# Mutating an antibody against a LuxR-type domain

The target is an HTH luxR-type domain-containing protein from the Terrabacteria group, and the sequence may be just one domain of it.

Target sequence: MLLAALESNSAQARRPPPEPLSPQEQRVMRLLVAGRSNAEIAGELVVSPNTVKTHVKNIYRKLAVATRDELRTAVRELNLR

Starting antibody Fv: VH: QVQLQQSDAELVKPGASVKISCKASGYTLTYKSIHWVKQKPEQGLEWIGYIILRNDITKYNEKFKGKATLTADKSSSTAYMQLNSLTSEDSAVYFCKMSGGGYWGQGTTLTVSS VL: DIVMTQSQKFMSTSLGNRVSVTCKASQNVDDDFAWFQQKPGQSPKTLIYSADTRASGVPDRFTGSGSGTDFTLTINNVQSEDLAEYFCQQLNTSPRTFGGGTKLEIK

Modelled complex:
Amino acid sequence: MLLAALESNSAQARRPPPEPLSPQEQRVMRLLVAGRSNAEIAGELVVSPNTVKTHVKNIYRKLAVATRDELRTAVRELNLR
Amino acid sequence: QVQLQQSDAELVKPGASVKISCKASGYTLTYKSIHWVKQKPEQGLEWIGYIILRNDITKYNEKFKGKATLTADKSSSTAYMQLNSLTSEDSAVYFCKMSGGGYWGQGTTLTVSS
Amino acid sequence: DIVMTQSQKFMSTSLGNRVSVTCKASQNVDDDFAWFQQKPGQSPKTLIYSADTRASGVPDRFTGSGSGTDFTLTINNVQSEDLAEYFCQQLNTSPRTFGGGTKLEIK
Repeated sequence: MLLAALESNSAQARRPPPEPLSPQEQRVMRLLVAGRSNAEIAGELVVSPNTVKTHVKNIYRKLAVATRDELRTAVRELNLR
Repeated sequence: QVQLQQSDAELVKPGASVKISCKASGYTLTYKSIHWVKQKPEQGLEWIGYIILRNDITKYNEKFKGKATLTADKSSSTAYMQLNSLTSEDSAVYFCKMSGGGYWGQGTTLTVSS
Repeated sequence: DIVMTQSQKFMSTSLGNRVSVTCKASQNVDDDFAWFQQKPGQSPKTLIYSADTRASGVPDRFTGSGSGTDFTLTINNVQSEDLAEYFCQQLNTSPRTFGGGTKLEIK
């Protein structure tokens, strides 16, 4: 879960916590981490490619990452599933 | 915003090593990475690798494994690149940059001359 | 390695014109793609990341479009300060390869 990075209850939380991922963003995140392309994600979730793109941008913003490699690293360190 | 300040130009002999620094002011501990890029005149840009200051995770272009070693000191928000066994082919300008829409350092010129 | 091809090495235009710089990836890179500007004697500057997102401080006359393998940087209302070399880069697959660059001249 994203909870450790989102908590605002200590000195570690002085920076603004990221927004939590929505359920759909969590599904997209898991597929991104698994190495699926945006087109494959769109097909699997039965959504438009533009919808996937919006979810990816939101995930990146919320986790303060800019690349898939950084996303994978953040997911692993935060124990997100 | 983040500013990246690199160490001064270096003039060194073949076979030596150098360590180039990249200090990130205004950096917040995130999973964004500091990337290193080589630019030779007339040869364009080559990606060397990255380091994430938060946890020291690195990734290298296979071409630069053994040549470059990336390290970081998160207490000073500074990334380092060491270049080993220098030859004239290593003469270039080296840049650091933050991933995403981040900023580039000013560059560090390395001249390897006998 | 993913080859990033900028088919035009040089481009020439006039003030106020619209120009498009293209970049083609040898395989799908999704939106893991960026455009950089390097003016003579300066370090590169990030213009566009995530294929279409302008970096902070970049004028809105610069737009990025495309996804997958075909990408375009469009410069509307070209200004004299746009004299530069423009590079693309993919960030999908290691190593993070760059295109060969496109030099824009303003006549």

The site spans helical residues, including K53, K57, R68, D69, E70, T73 and E77, and loops around R15–P18 and A64–T67. Numbering is sequential along each chain. Antibody residues are marked heavy or light, and unmarked residues are the target's.

Nothing here was made or tested; all structures and binding effects are computed. Each mutant is compared with the baseline, the best design so far.

## Heavy Y31A, light D30Y

Q: What do heavy Y31A and light D30Y do to binding?

A: They are predicted to impair it greatly, and the model cannot place the mutant reliably. In the baseline, heavy Y31 lies against T73, A74, E77 and L78 and hydrogen-bonds to E77. Light D30 touches S37, hydrogen-bonds to the N38 backbone and forms a salt bridge with R68. Losing either the ring or the charge could be responsible.

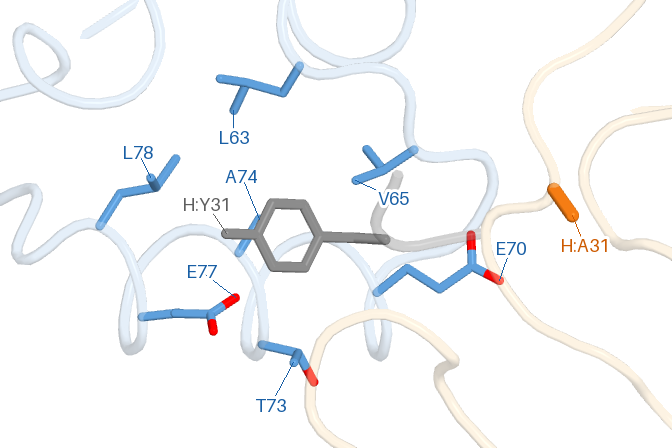
Heavy Y31A overlaid on the baseline pose near T73, A74 and E77, with the old side chain gray, the new one orange and target residues blue. Here and below, any dashes link polar atoms that lie close in one sampled model; some don't hold up in repeat predictions, and the text doesn't count them.

## Heavy K32F, light L91R

Q: Imagine the baseline with heavy K32F and light L91R. How would its affinity compare?

A: Predicted affinity is far lower, with no dependable pose. Heavy K32 rests on A64 and V65, where a rigid phenyl ring may fit poorly. Light L91 has no steady target contact, so contacts cannot explain its role.

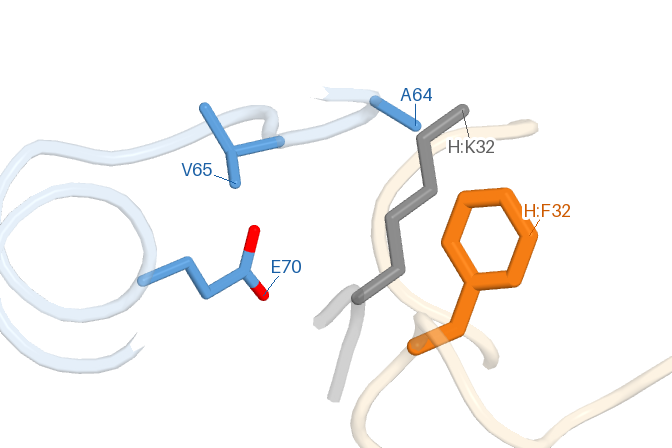
Heavy K32F overlaid on the baseline pose beside A64, V65 and E70.

## Heavy R54G, light D30E

Q: Would one expect heavy R54G with light D30E to bind less well than the baseline?

A: Yes, much weaker binding is expected, and the placement is uncertain. Glycine removes heavy R54's salt bridge to E77, along with its like-charge approach to R15. Light E30 keeps the negative charge, but its extra length may suit N38 and R68 less well.

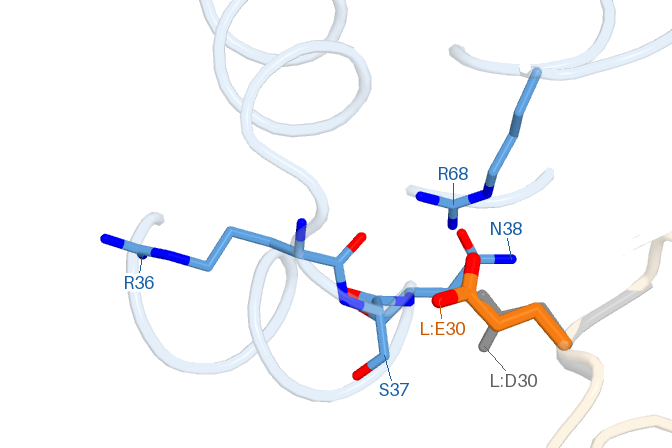
Light D30E overlaid on the baseline pose near S37, N38 and R68.

## Heavy Y31Q, light D32T

Q: How would binding shift with heavy Y31Q and light D32T?

A: It is predicted to weaken sharply, and no convincing complex emerges. Glutamine can hydrogen-bond but lacks the broad face that heavy Y31 sets against the target helix. Neutral threonine cannot reproduce light D32's salt bridge with R68.

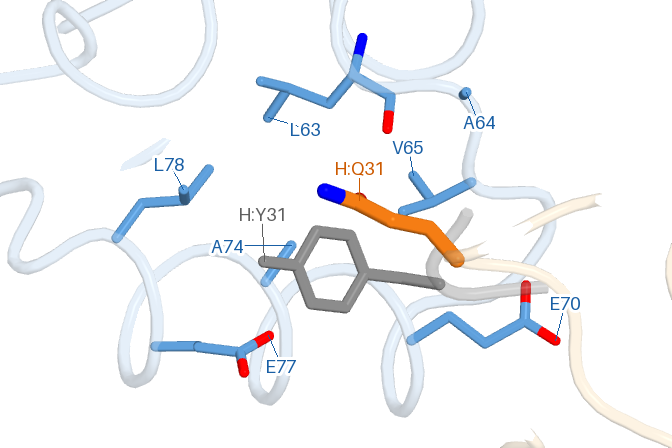
Heavy Y31Q overlaid on the baseline pose near A74, E77 and L78.

## Heavy K32R, heavy I57L, light D30Y

Q: Are heavy K32R, heavy I57L and light D30Y favourable or unfavourable?

A: Unfavourable for predicted binding. Heavy R32 extends its contact to A66, and heavy L57 sits more firmly on T73. Light Y30, however, keeps only S37, giving up N38 and the R68 salt bridge. Light D31 trades K53 packing for a hydrogen bond to N38, and heavy Y50 leaves D69. The losses apparently outweigh the added packing.

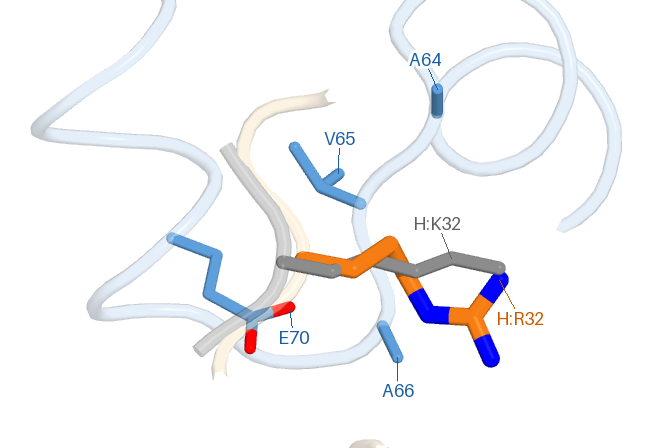
Heavy K32R beside A64, V65 and A66.

## Heavy T28D, heavy Y31D

Q: Briefly, what do heavy T28D and heavy Y31D mean for binding?

A: A severe predicted loss, without a trustworthy pose. Heavy T28 only grazes R15. Heavy D31 replaces the ring with a short acid near E70 and E77, so repulsion may compound the lost packing.

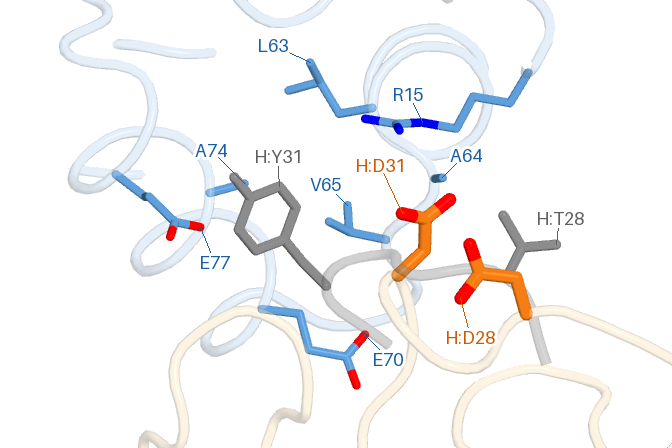
Heavy Y31D and heavy T28D overlaid on the baseline pose near R15, E70 and E77.

## Light D30G, light D31Q, light N92F

Q: Suppose only light D30G, light D31Q and light N92F differ from the baseline. How does affinity compare?

A: It is modelled as far lower, and the pose is unresolved. Light D30 pairs with R68, light D31 lies against K53, and light N92 brushes R68. Removing two acids that face this basic patch plausibly costs attraction.

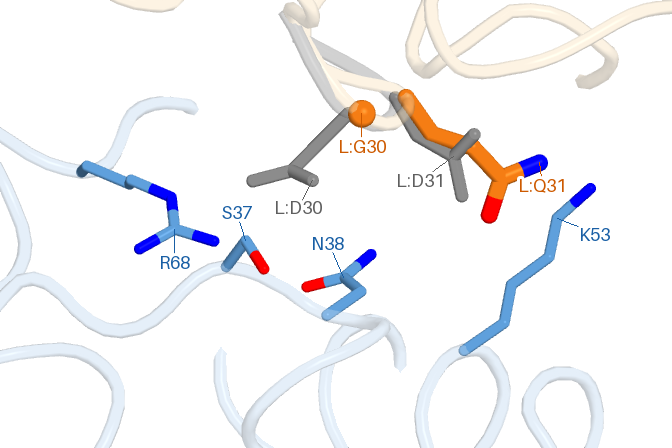
Light D30G and light D31Q overlaid on the baseline pose near N38, K53 and R68.

## Heavy T30V, heavy Y50F

Q: Should we anticipate weaker binding from heavy T30V with heavy Y50F?

A: Yes, the prediction is much weaker, with no reliable placement. Heavy T30 touches A64, and heavy Y50 touches D69. Each mutation roughly preserves shape while removing a hydroxyl. Those polar groups may matter, but the packing contacts alone do not explain so large a drop.

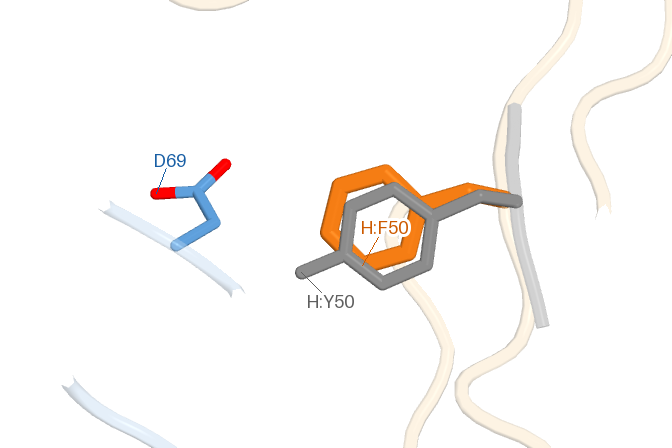
Heavy Y50F overlaid on the baseline pose beside D69.

## Heavy K32H, heavy G100R, light R96Y

Q: How would binding shift if the antibody took on heavy K32H, heavy G100R and light R96Y?

A: It is predicted to strengthen, and this mutant becomes the baseline. Heavy H32 keeps the A64 and V65 packing and adds a hydrogen bond to the A64 backbone, which may suit a compact, polar ring. Light Y96 replaces a salt bridge to D69 with a hydrogen bond. Heavy R100, like the glycine before it, only skims A66. No single mutation can take the credit.

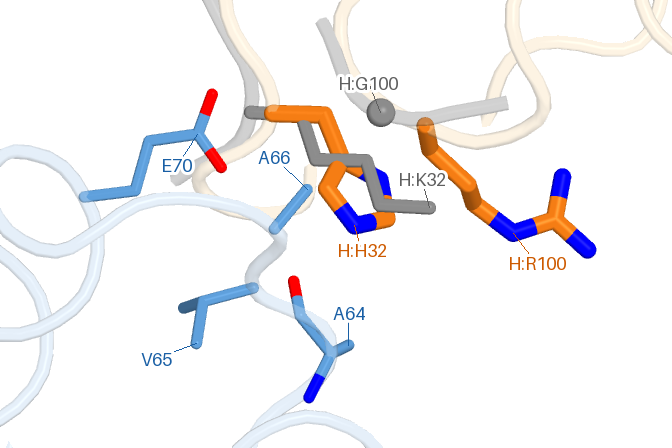
Heavy K32H and heavy G100R near A64, V65 and A66.

## Heavy Y31F, heavy R54M, light Y96D

Q: Do heavy Y31F, heavy R54M and light Y96D favour binding?

A: No, they are predicted to be unfavourable. The pose shifts, and heavy F31 leaves the helix to graze A64. Heavy M54 exchanges the E77 salt bridge for A64 packing and a backbone hydrogen bond to R15. Light D96 loses D69, perhaps through repulsion. Heavy Y50 and heavy I57 gain helix contacts, but heavy I52 loses T73 and heavy N55 loses E77.

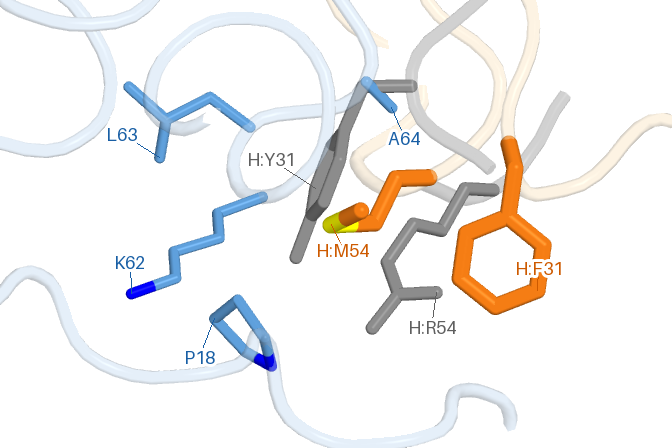
Heavy Y31F and heavy R54M near P18, K62 and A64, with the baseline antibody overlaid on the new pose.

## Heavy Y31D, light D32E, light N92D

Q: What effect do heavy Y31D, light D32E and light N92D have?

A: They greatly impair predicted binding. Light D92 gains a salt bridge to R68, while light E32 trades its own for hydrogen bonds to Y60 and the R68 backbone. In the shifted pose, heavy D31 abandons the helix, and packing on A64 by heavy H32, D69 by heavy Y50 and T73 by heavy I52 disappears. The new bonds seem poor compensation.

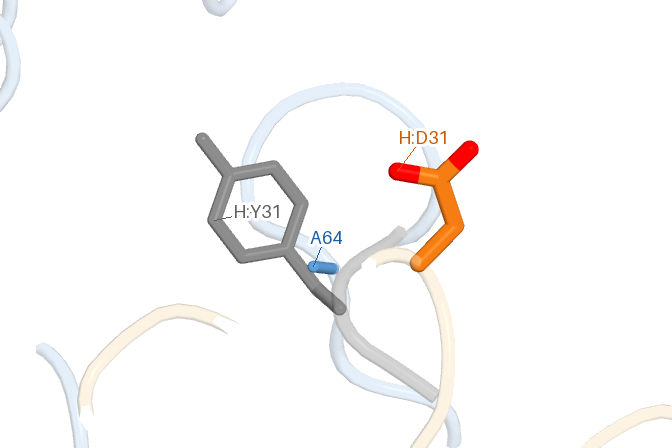
Heavy Y31D near A64, with the baseline antibody overlaid on the new pose.

## Heavy Y31M, heavy S33Y, light Y96R

Q: Picture the baseline with heavy Y31M, heavy S33Y and light Y96R. How would its affinity compare?

A: Computed affinity is far lower. Heavy M31 keeps A74 and E77 packing but loses the hydrogen bond. Heavy S33 bonds to E70 through both backbone and side chain, whereas bulky heavy Y33 lies against E70 and bonds to its backbone. Light R96 turns from D69 to T67 and E70. Heavy H32, heavy Y50 and heavy I52 lose packing, which suggests crowding.

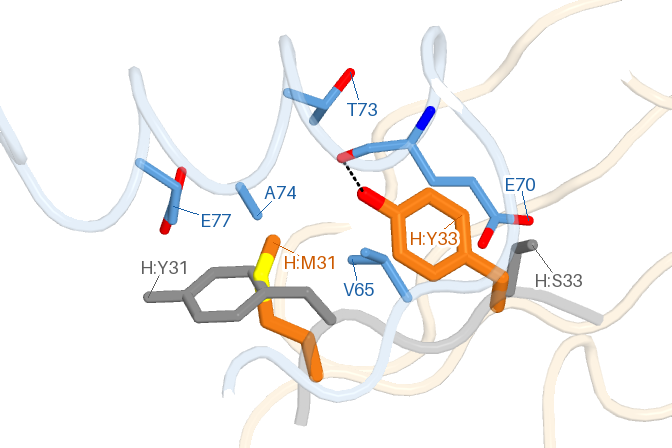
Heavy Y31M and heavy S33Y near E70, A74 and E77, with the baseline antibody overlaid on the new pose.

## Heavy L29A, heavy T30F, heavy S99K

Q: Would one expect heavy L29A, heavy T30F and heavy S99K to weaken binding?

A: Yes, a large loss is predicted. The pose moves, heavy position 29 loses its backbone hydrogen bond to R15, and heavy F30 scarcely reaches A64. Heavy K99 rests on A66 instead of bonding to E70 as serine does, so an opposite charge does not guarantee a salt bridge. Heavy N55 also lets go of E77.

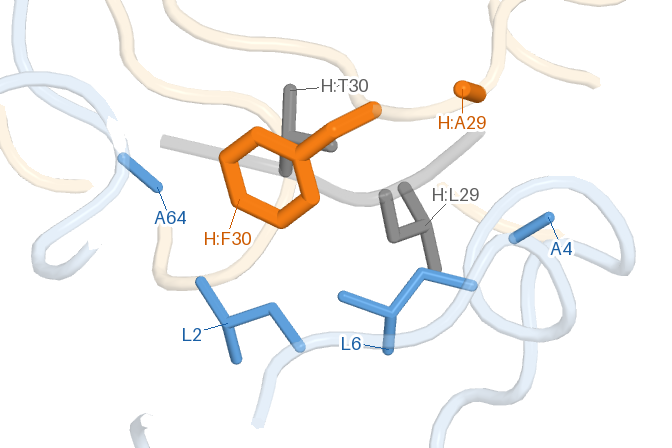
Heavy T30F and heavy L29A near L2, A4, L6 and A64, with the baseline antibody overlaid on the new pose.

## Heavy Y50S, light D32H

Q: How would binding respond to heavy Y50S and light D32H?

A: It is predicted to weaken. Heavy S50 loses D69, probably because it is too short. Light H32 lies against Y60 in place of the R68 salt bridge, and heavy N55 loses E77.

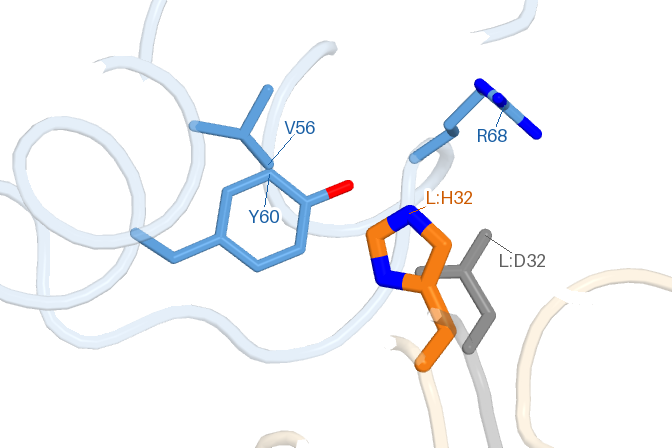
Light D32H near V56, Y60 and R68.

## Heavy Y31R, heavy I52M

Q: Are heavy Y31R and heavy I52M favourable or unfavourable for binding?

A: Favourable in the prediction, and both enter the baseline. Heavy R31 gives up tyrosine's helix contacts to lie against P18 and hydrogen-bond to the K62 backbone. Its length and donor-rich tip may open an alternative to the ring's packing. Flexible heavy M52 keeps contact with T73. Their contributions cannot be separated.

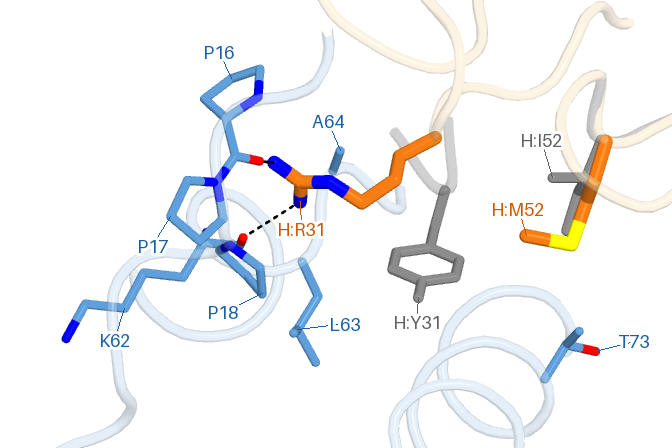
Heavy Y31R and heavy I52M near P18, K62 and T73, with the previous baseline overlaid on the new pose.

## Heavy R31N, heavy R100K, light N92D

Q: What do heavy R31N, heavy R100K and light N92D do to binding?

A: They are predicted to impair it badly, leaving the pose in doubt. In this baseline, heavy R100 lies along R61, A64, V65 and A66 and hydrogen-bonds to the V65 backbone. Lysine keeps the charge but lacks arginine's flat tip. Heavy N31 is probably too short for P18 and K62, while light N92 has little contact with R68 to lose.

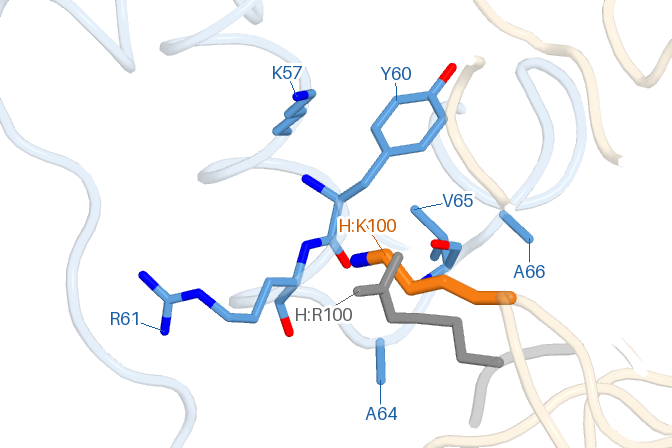
Heavy R100K overlaid on the baseline pose near R61, A64, V65 and A66.

## Heavy N55S, light A51S

Q: Imagine adding only heavy N55S and light A51S. How would affinity compare?

A: Predicted affinity is higher, and both are kept. Heavy S55 retains the E77 hydrogen bond with less packing, although heavy R54 loses its salt bridge there. Light S51 hydrogen-bonds to K53, where alanine has no steady contact. That added hydroxyl may help, but it is not tested alone.

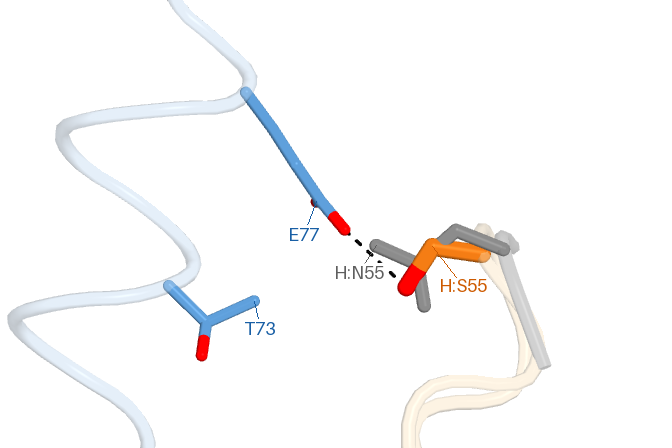
Heavy N55S beside T73 and E77.

## What this target wants

The best design carries heavy Y31R, K32H, I52M, N55S and G100R, plus light A51S and R96Y. Its modelled interface is confident, and its predicted binding is far better than the start's.

Final sequence: VH: QVQLQQSDAELVKPGASVKISCKASGYTLTRHSIHWVKQKPEQGLEWIGYIMLRSDITKYNEKFKGKATLTADKSSSTAYMQLNSLTSEDSAVYFCKMSRGGYWGQGTTLTVSS VL: DIVMTQSQKFMSTSLGNRVSVTCKASQNVDDDFAWFQQKPGQSPKTLIYSSDTRASGVPDRFTGSGSGTDFTLTINNVQSEDLAEYFCQQLNTSPYTFGGGTKLEIK

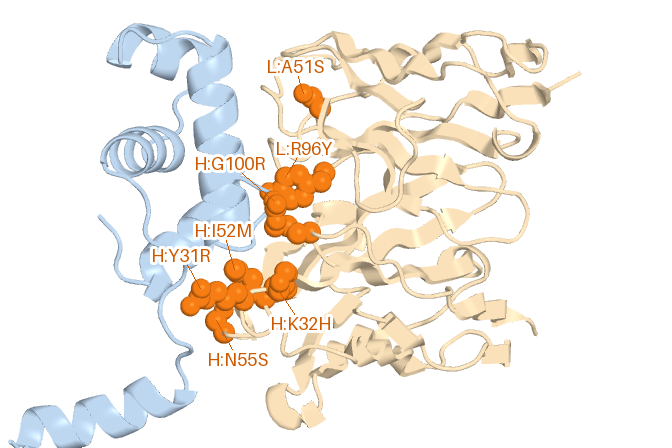
The final complex, with the target pale blue, the antibody pale orange and the mutated side chains as orange spheres.

The predictions favour acids facing the target's basic patch: light D30 and D32 at R68, and light D31 and D52 at K53, with light D52 also reaching K57. Small hydroxyls at light S51 and T53 bond to those lysines.

At the acidic helix, they favour hydrogen-bond donors: heavy S33 and H35 for E70, heavy S55 for E77, and light Y96 for D69, which also pairs with heavy K59. Heavy Y50 covers D69 and E70, while hydrophobic heavy M52 and I57 cover T73. Along the loops, they favour a hydroxyl at heavy T30 for R15, a compact ring at heavy H32 for A64, and long arginines at heavy R31 for P18 and heavy R100 for Y60, R61, A64 and V65.

Because mutations always come in groups, the cautions are inferences. The predictions disfavour replacing the light-chain aspartates at 30–32, even with glutamate, putting short or acidic residues at heavy 31, adding bulk at heavy 30 or 33, and giving up the tyrosines at heavy 50 and light 96.